# A nanobody against a Streptomyces winged helix-turn-helix protein

The target is a winged helix-turn-helix domain-containing protein from Streptomyces umbrinus, possibly just one domain of it. The site runs across its strands and onto neighbouring loops and helices, mixing charged and nonpolar side chains.

Target sequence: MGQGRAAVLQALEDGGTTSEAARRAGVTSATVSEHVRILREAGLTASVRDRNTMLHVPTPLGLSLLTANRSGEVRRRGTESEEAVVC

Starting nanobody (VHH): QVQLQESGGGLVQAGESLRLSCAASGGTSRIKVMGWFRQAPGKEREFVASINTGSGETYAMDFVKGRFTISRDNSKNTLYLQMNSLKPEDTAVYYCAAVTFSALVESDDLYHYWGQGTQVTVSS

Here is the predicted structure of the unmutated complex.
Amino acid sequence: MGQGRAAVLQALEDGGTTSEAARRAGVTSATVSEHVRILREAGLTASVRDRNTMLHVPTPLGLSLLTANRSGEVRRRGTESEEAVVC
Amino acid sequence: QVQLQESGGGLVQAGESLRLSCAASGGTSRIKVMGWFRQAPGKEREFVASINTGSGETYAMDFVKGRFTISRDNSKNTLYLQMNSLKPEDTAVYYCAAVTFSALVESDDLYHYWGQGTQVTVSS
Repeated sequence: MGQGRAAVLQALEDGGTTSEAARRAGVTSATVSEHVRILREAGLTASVRDRNTMLHVPTPLGLSLLTANRSGEVRRRGTESEEAVVC
Repeated sequence: QVQLQESGGGLVQAGESLRLSCAASGGTSRIKVMGWFRQAPGKEREFVASINTGSGETYAMDFVKGRFTISRDNSKNTLYLQMNSLKPEDTAVYYCAAVTFSALVESDDLYHYWGQGTQVTVSS
């Protein structure tokens, strides 16, 4: 997954509009819309109507990916030349 | 991680009441919406009601309005479903579910965490 797409998924962890995700991820709304389309097709997000607003939210699969990146990548041992930067 | 455990199911007669409980544990601070679903034999699982854990806003399907009340005790991380005037068609396994976003969604595909279910049987 590209870094911009991963940043958009992370920006949507608690849900958000296109413009909210754009602000959090530091990209344009057009870029978010394209990433959200790809994330939705991959089953990582869904788009739901909340009153007058379209809200993008993580699916169970999307949340699992975010959670695994946060908790499962700590404690790499024996590989000093391979430092994983997770963000 | 997050664990949900339902209780309070059983066999009752039509017209009686029953209260279901769902105890939440394990990292519950991320839970923003909790809800109840039910699944009758041979049917798809269906949404019953949900509650926003912060604001207390609730949403319920029309087929249970006036009969079922969803509520939550924040101090105990416990979700309730008060079911009054029970009918045989309310017979189902009832599931507690939760999500980490604030939208009051009906789709079971979007709920992140699920309990094991509790059986409610309403005889005529």

All structures and outcomes here are computed, and none is measured. Residues are numbered sequentially along each chain, without an antibody numbering scheme. Each round makes its swaps in the nanobody, starting from the best design so far.

## CDR3 along the target's strands

The first round is Leu110Phe, in CDR3, where the leucine grazes target Ala46, Val48, Thr59 and Pro60. Predicted affinity drops sharply, and leucine stays. The variant cannot be placed confidently on the target, so we can only suspect that the ring is too bulky for this spot.

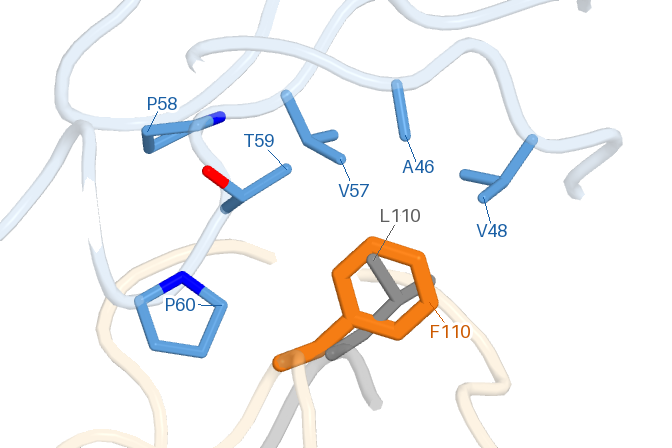
Leu110Phe is shown near target Ala46, Val48, Thr59 and Pro60, with the old side chain gray, the new one orange and target residues blue. Throughout, dashed lines are the polar contacts of just the one model drawn; the discussion ignores those that don't recur across predictions.

Thr100Ser+Ala103Asp changes a threonine that brushes target Glu13, Asp14 and Leu63, and an alanine that lightly meets target Val48 and Leu55. The pair makes a much weaker predicted binder and is dropped. No reliable pose emerges. An aspartate may be unwelcome beside nonpolar side chains and target Asp50, but the lost threonine methyl could also matter.

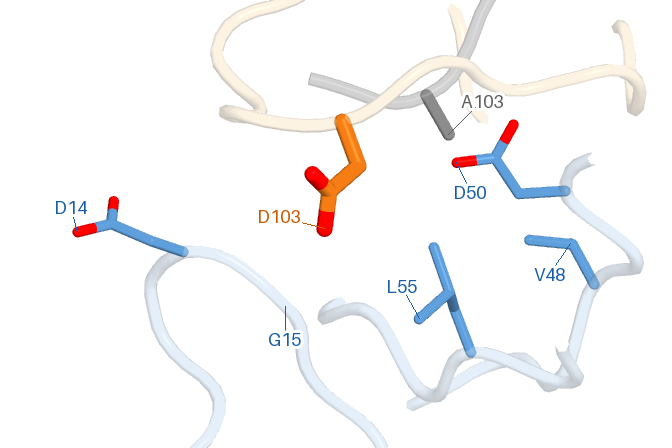
Ala103Asp is shown with target Asp14, Val48, Asp50 and Leu55.

Next is Ser102Arg, at a serine that only just reaches target Asp14. The result is a tighter binder in the model, and the swap is carried forward. Arg102 forms a salt bridge with target Glu20 and lies against target Leu55. Arginine probably suits this position because its long stem can cover nonpolar surface while its charged tip reaches a carboxylate.

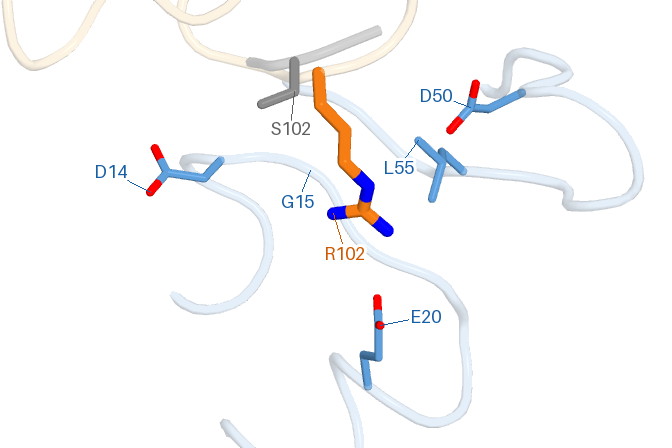
Ser102Arg is shown with target Asp14, Glu20, Asp50 and Leu55.

## The end of CDR3 and target Leu63

Tyr113His replaces a tyrosine in glancing contact with target Leu63. The variant is predicted to bind far less strongly than the best design so far. Histidine makes no lasting contact with the target, though losing so light a touch hardly explains so large a drop.

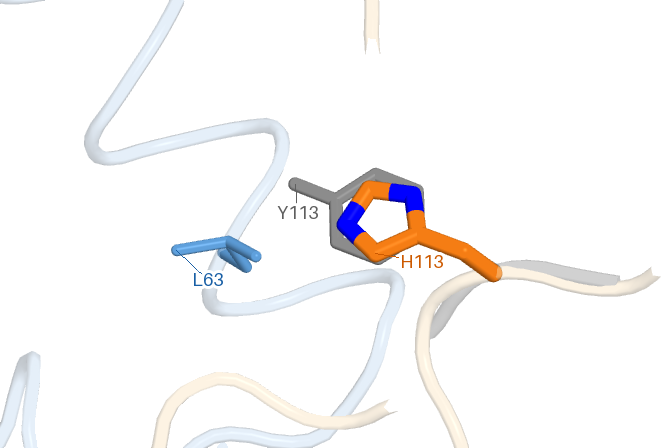
Tyr113His is shown beside target Leu63.

Tyr113Ala removes the ring that brushes target Leu63 altogether. The computed verdict is greatly weakened binding. Alanine has no stable partner on the target, and nanobody Val105 also loses its packing against target Val48. That distant effect suggests the tyrosine helps hold CDR3 in shape.

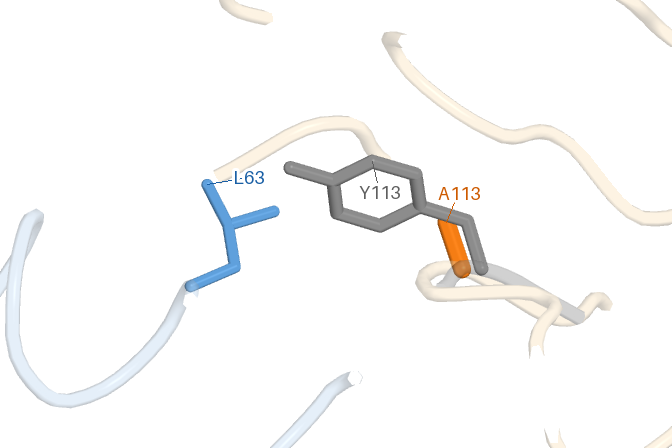
Tyr113Ala is shown beside target Leu63.

One position earlier, His112Phe replaces a histidine that hydrogen-bonds to the backbone of target Pro58 and rests against target Pro60 and Leu63. Modelled affinity falls steeply. Phenylalanine keeps the packing but loses the hydrogen bond. Its ring has no polar group, which is the likely shortcoming.

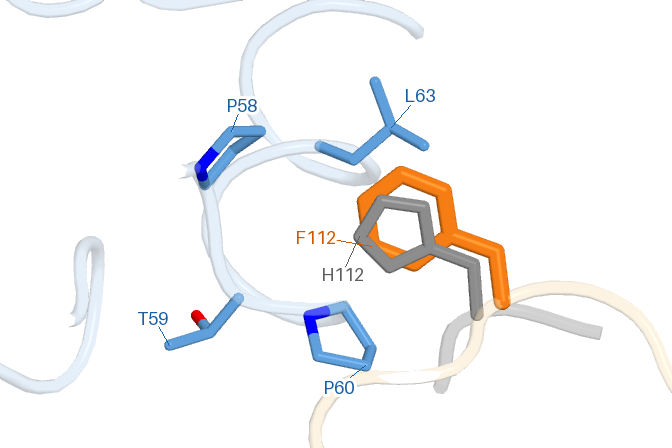
His112Phe is shown with target Pro58, Thr59, Pro60 and Leu63.

Tyr113Leu puts a branched aliphatic side chain where the tyrosine skims target Leu63. This is expected to be a much weaker binder, so Tyr113 stays. Leucine finds no steady contact, the pose shifts, and nanobody His112 loses its hydrogen bond to target Pro58. Hydrophobicity alone apparently cannot replace whatever support the tyrosine gives.

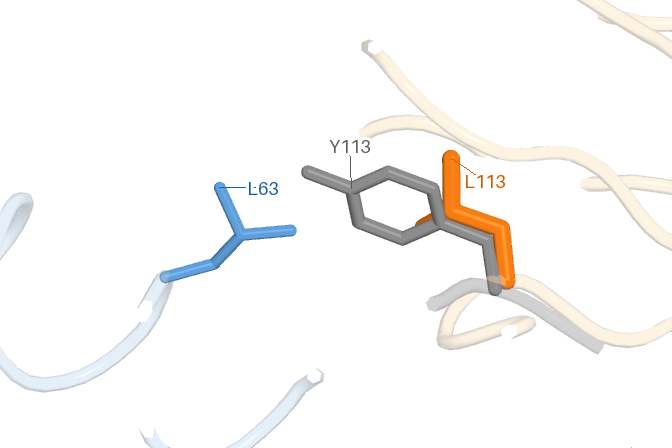
Tyr113Leu is shown beside target Leu63.

## The strand surface and its charged surroundings

Val105Leu lengthens a CDR3 side chain that sits against target Val48. The resulting binder is predicted to be far looser than the best design so far. With no trustworthy pose, the cause is uncertain, but the compact, beta-branched valine may fit a space or loop shape that leucine cannot.

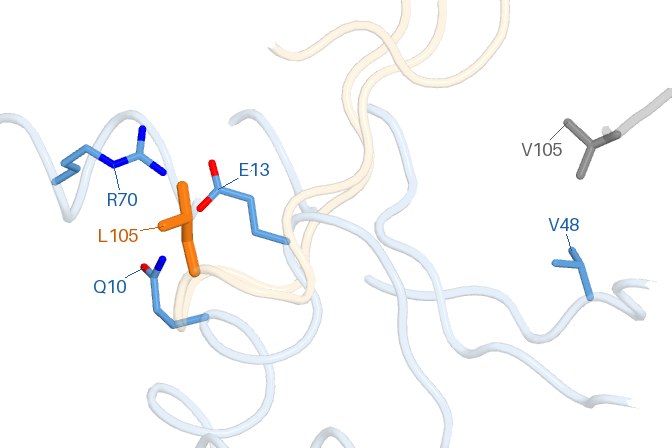
Val105Leu is laid onto the earlier design's pose, with target Gln10, Glu13, Val48 and Arg70.

In CDR2, Glu57Leu replaces the glutamate that forms a salt bridge with target Arg51. In the model, this variant binds less strongly, and it is set aside. Leucine merely brushes the arginine, so the lost charge pairing is the probable cost.

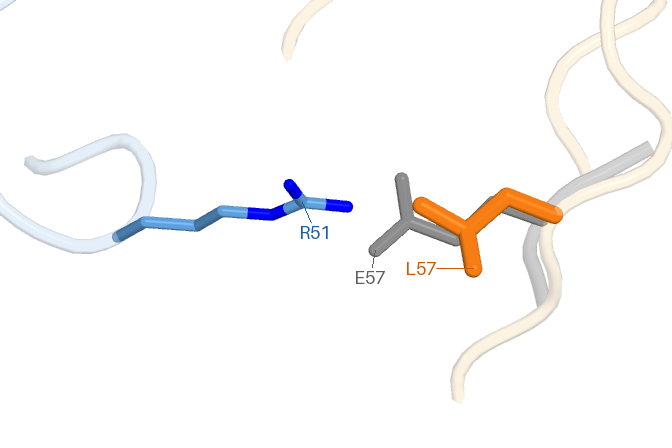
Glu57Leu is shown beside target Arg51.

Arg30Gly+Phe101Gly removes a CDR1 arginine and a CDR3 ring that leans on target Val57. The arginine, salt-bridged to target Glu13 in the starting design, now only grazes that residue and target Leu63. Predicted binding is greatly weakened, and no convincing pose is found. Lost packing and the extra flexibility of glycine could both contribute, and neither swap can be blamed alone.

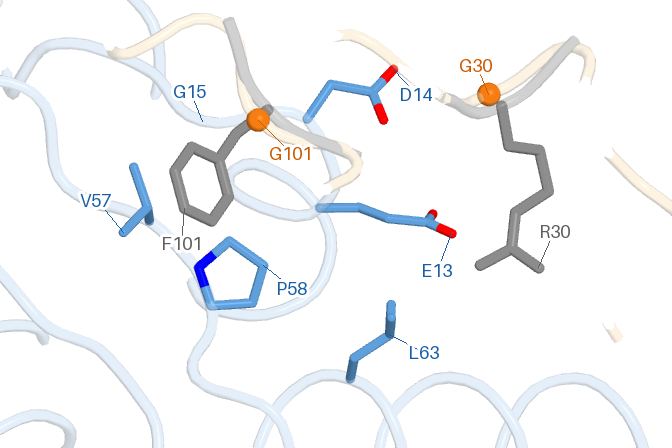
Arg30Gly+Phe101Gly is laid onto the earlier design's pose, with target Glu13, Asp14, Val57 and Leu63.

Arg102Phe exchanges the arginine that pairs with target Glu20 and covers target Leu55 for an aromatic ring. Computed affinity decreases, and Arg102 stays. Phenylalanine only skims target Asp50 and Leu55, while nanobody Val105 loses its packing with target Val48. Since both serine and phenylalanine fare worse, the position seems to need charge and reach more than bulk.

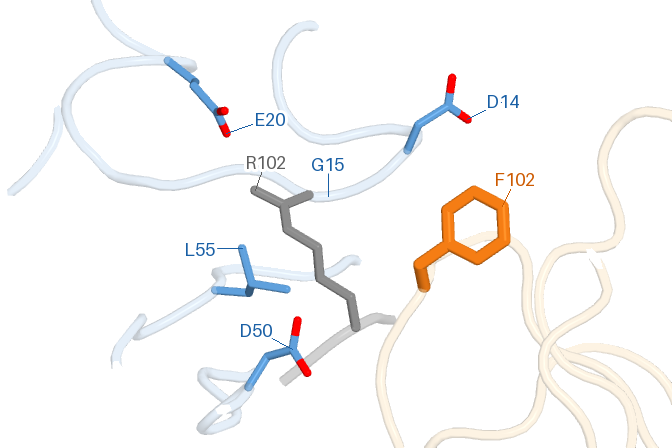
Arg102Phe is shown with target Asp14, Glu20, Asp50 and Leu55.

Arg30Leu+Glu57Arg neutralizes the arginine lying lightly against target Glu13 and Leu63, and reverses the charge paired with target Arg51. The pair gives a much weaker predicted binder. Neither new residue holds a contact with the target. Repulsion between nanobody Arg57 and target Arg51 is plausible, although the CDR1 swap may share the cost.

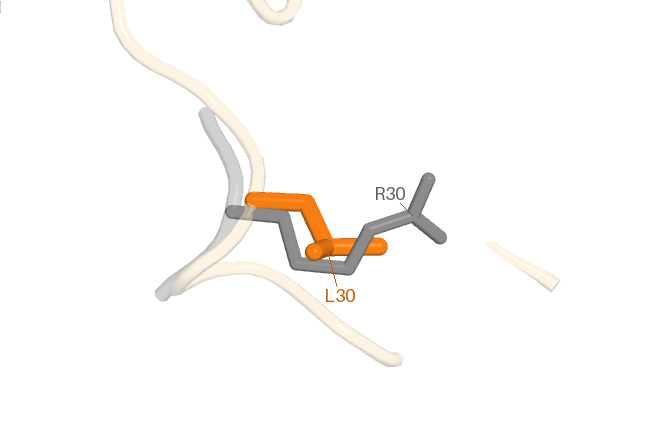
Arg30Leu is shown with the old binder laid onto the new pose and no target residue near enough to draw.

## The periphery and the patch around target Pro60

Thr53Val+Asp109Thr alters a CDR2 threonine with no regular target contact and a CDR3 aspartate that grazes target Pro60. The modelled binder is tighter, and both swaps join Arg102 in the best design so far. Val53 still has no steady partner and Thr109 still only grazes the proline, so the contacts do not explain the gain. Loop shape or reduced negative charge might, but the two swaps cannot be separated.

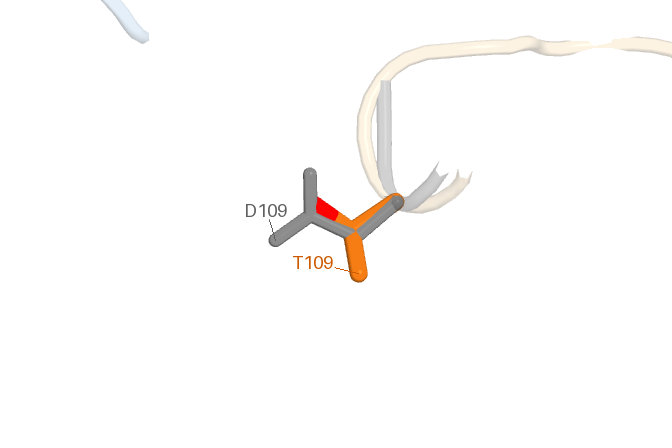
Asp109Thr is shown with no target residue near enough to draw.

On this background, Tyr113Arg puts a positive charge where the tyrosine brushes target Leu63. The variant is predicted to bind far less strongly. Like histidine, alanine and leucine, arginine makes no persistent target contact. Such different replacements all faring badly suggests a structural role for the tyrosine, which is retained.

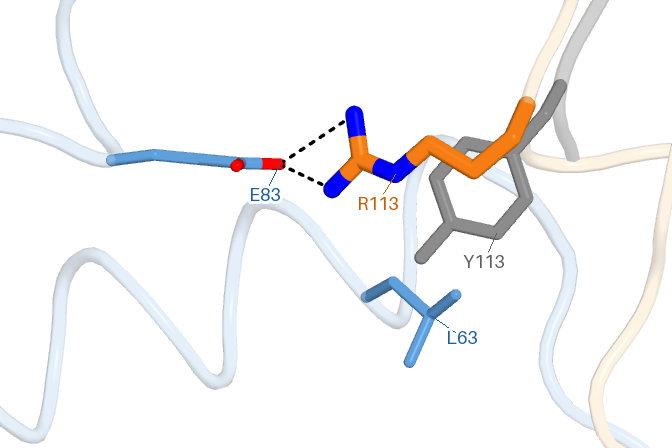
Tyr113Arg is shown with target Leu63 and Glu83.

His112Tyr returns to the histidine that bonds to the backbone of target Pro58 and lies against target Pro60 and Leu63. The prediction is improved binding, and the swap is kept. Tyrosine preserves these contacts and adds packing against target Pro58, although nanobody Thr100 loses a hydrogen bond to the backbone of target Glu13. Compared with phenylalanine, its likely advantage is a hydroxyl that lets a large ring also hydrogen-bond.

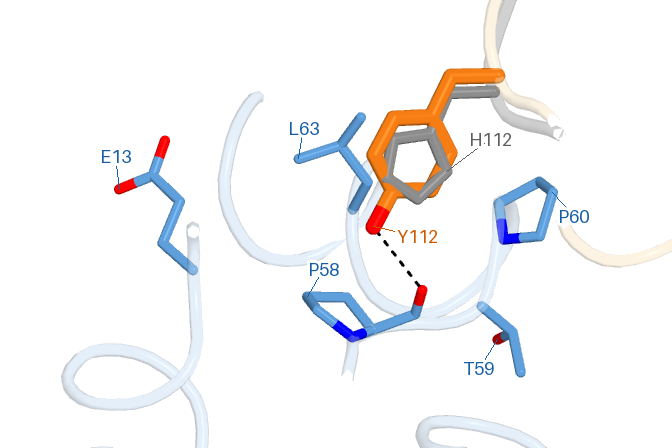
His112Tyr is shown with target Glu13, Pro58, Pro60 and Leu63.

Arg30Tyr+Tyr112Met replaces that tyrosine, with its hold on target Pro58, Pro60 and Leu63, and the CDR1 arginine, now salt-bridged to target Glu13 and Asp14. Expected affinity falls greatly, and neither swap is kept. The variant has no dependable pose. Tyrosine cannot supply the charge, and methionine lacks both ring and hydroxyl, so either change could be responsible.

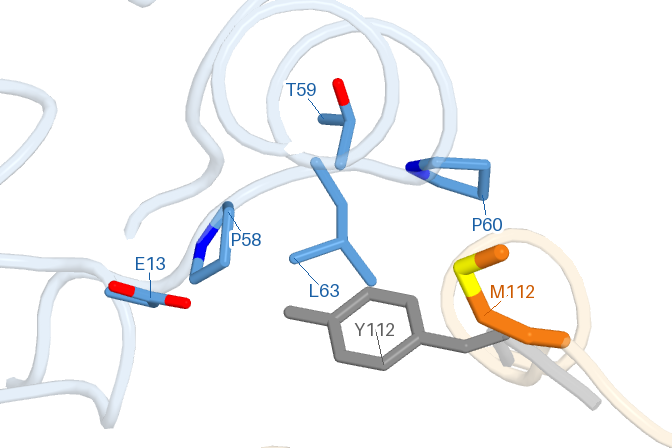
Tyr112Met is shown with target Glu13, Pro58, Pro60 and Leu63.

## CDR3 against target Ala46

Leu110Asn introduces a polar amide where the leucine now nestles against target Ala46. This makes a much weaker binder in the model. Asparagine only brushes target Val48, and nanobody Ala103 settles against target Asp50, which loses the salt bridge it had by now formed with nanobody Arg102. Like charges also approach, with nanobody Arg30 near target Arg70 and nanobody Arg102 near target Arg24. The leucine's packing may therefore help align the wider interface.

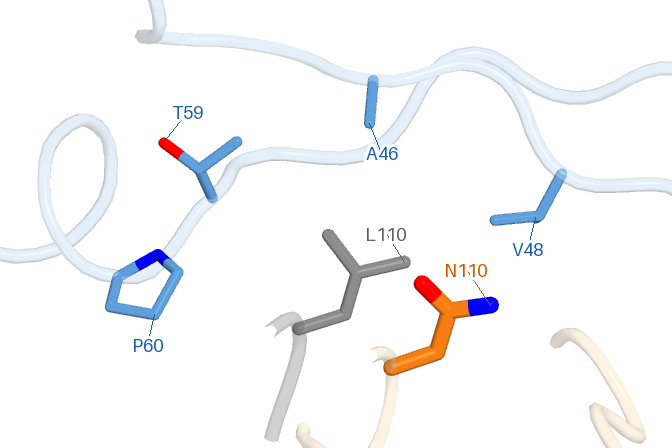
Leu110Asn is shown with target Ala46, Val48, Thr59 and Pro60.

Leu110Phe comes up again, this time with the leucine seated against target Ala46. The predicted binder is far looser, and once more it cannot be placed with confidence. Together with the asparagine result, this suggests that both nonpolar character and leucine's shape matter.

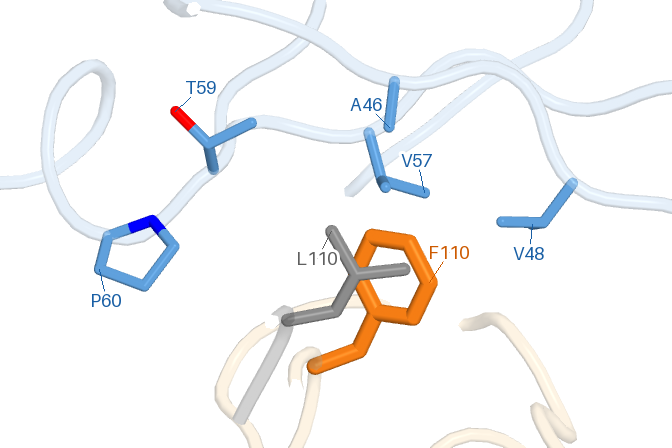
Leu110Phe is shown with target Ala46, Val48, Val57, Thr59 and Pro60.

## The whole interface

The best design overall carries Thr53Val+Ser102Arg+Asp109Thr+His112Tyr. It is predicted to bind far better than the starting nanobody, and its interface is modelled with confidence.

Final sequence: QVQLQESGGGLVQAGESLRLSCAASGGTSRIKVMGWFRQAPGKEREFVASINVGSGETYAMDFVKGRFTISRDNSKNTLYLQMNSLKPEDTAVYYCAAVTFRALVESDTLYYYWGQGTQVTVSS

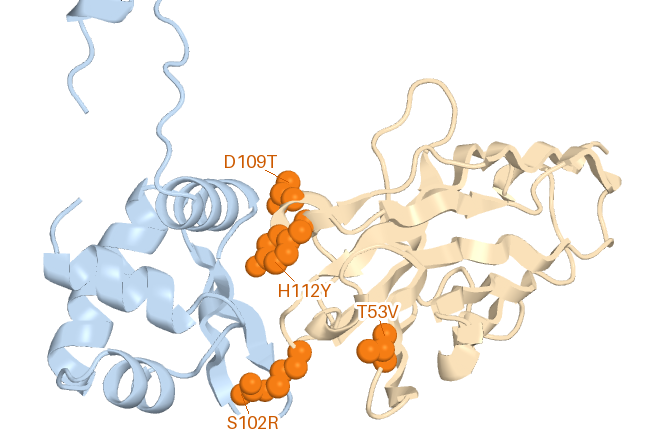
The final complex is shown with the target pale blue, the nanobody pale orange and the side chains that differ from the start as orange spheres.

The predictions favor a closely fitted nonpolar CDR3 surface, with nanobody Phe101 on target Val57, Val105 on target Val48 and Leu110 on target Ala46. At nanobody position 112 they favor a ring that can hydrogen-bond, preferably tyrosine, to engage the backbone of target Pro58 and cover that proline, Pro60 and Leu63.

Around this surface they favor complementary charges: nanobody Arg30 opposite target Glu13 and Asp14, Glu57 opposite target Arg51, and Arg102 reaching target Glu20 and Asp50 while lying on Leu55. The case for Arg30 and Phe101 is less direct, since neither is changed alone. Nanobody Tyr113 is worth keeping despite its light contact, and Val53 and Thr109 are supported only as a pair.

In the binder, the predictions argue against enlarging Val105 or Leu110, making position 110 polar, removing the charges at 57 and 102, or giving position 112 a ring with no polar group.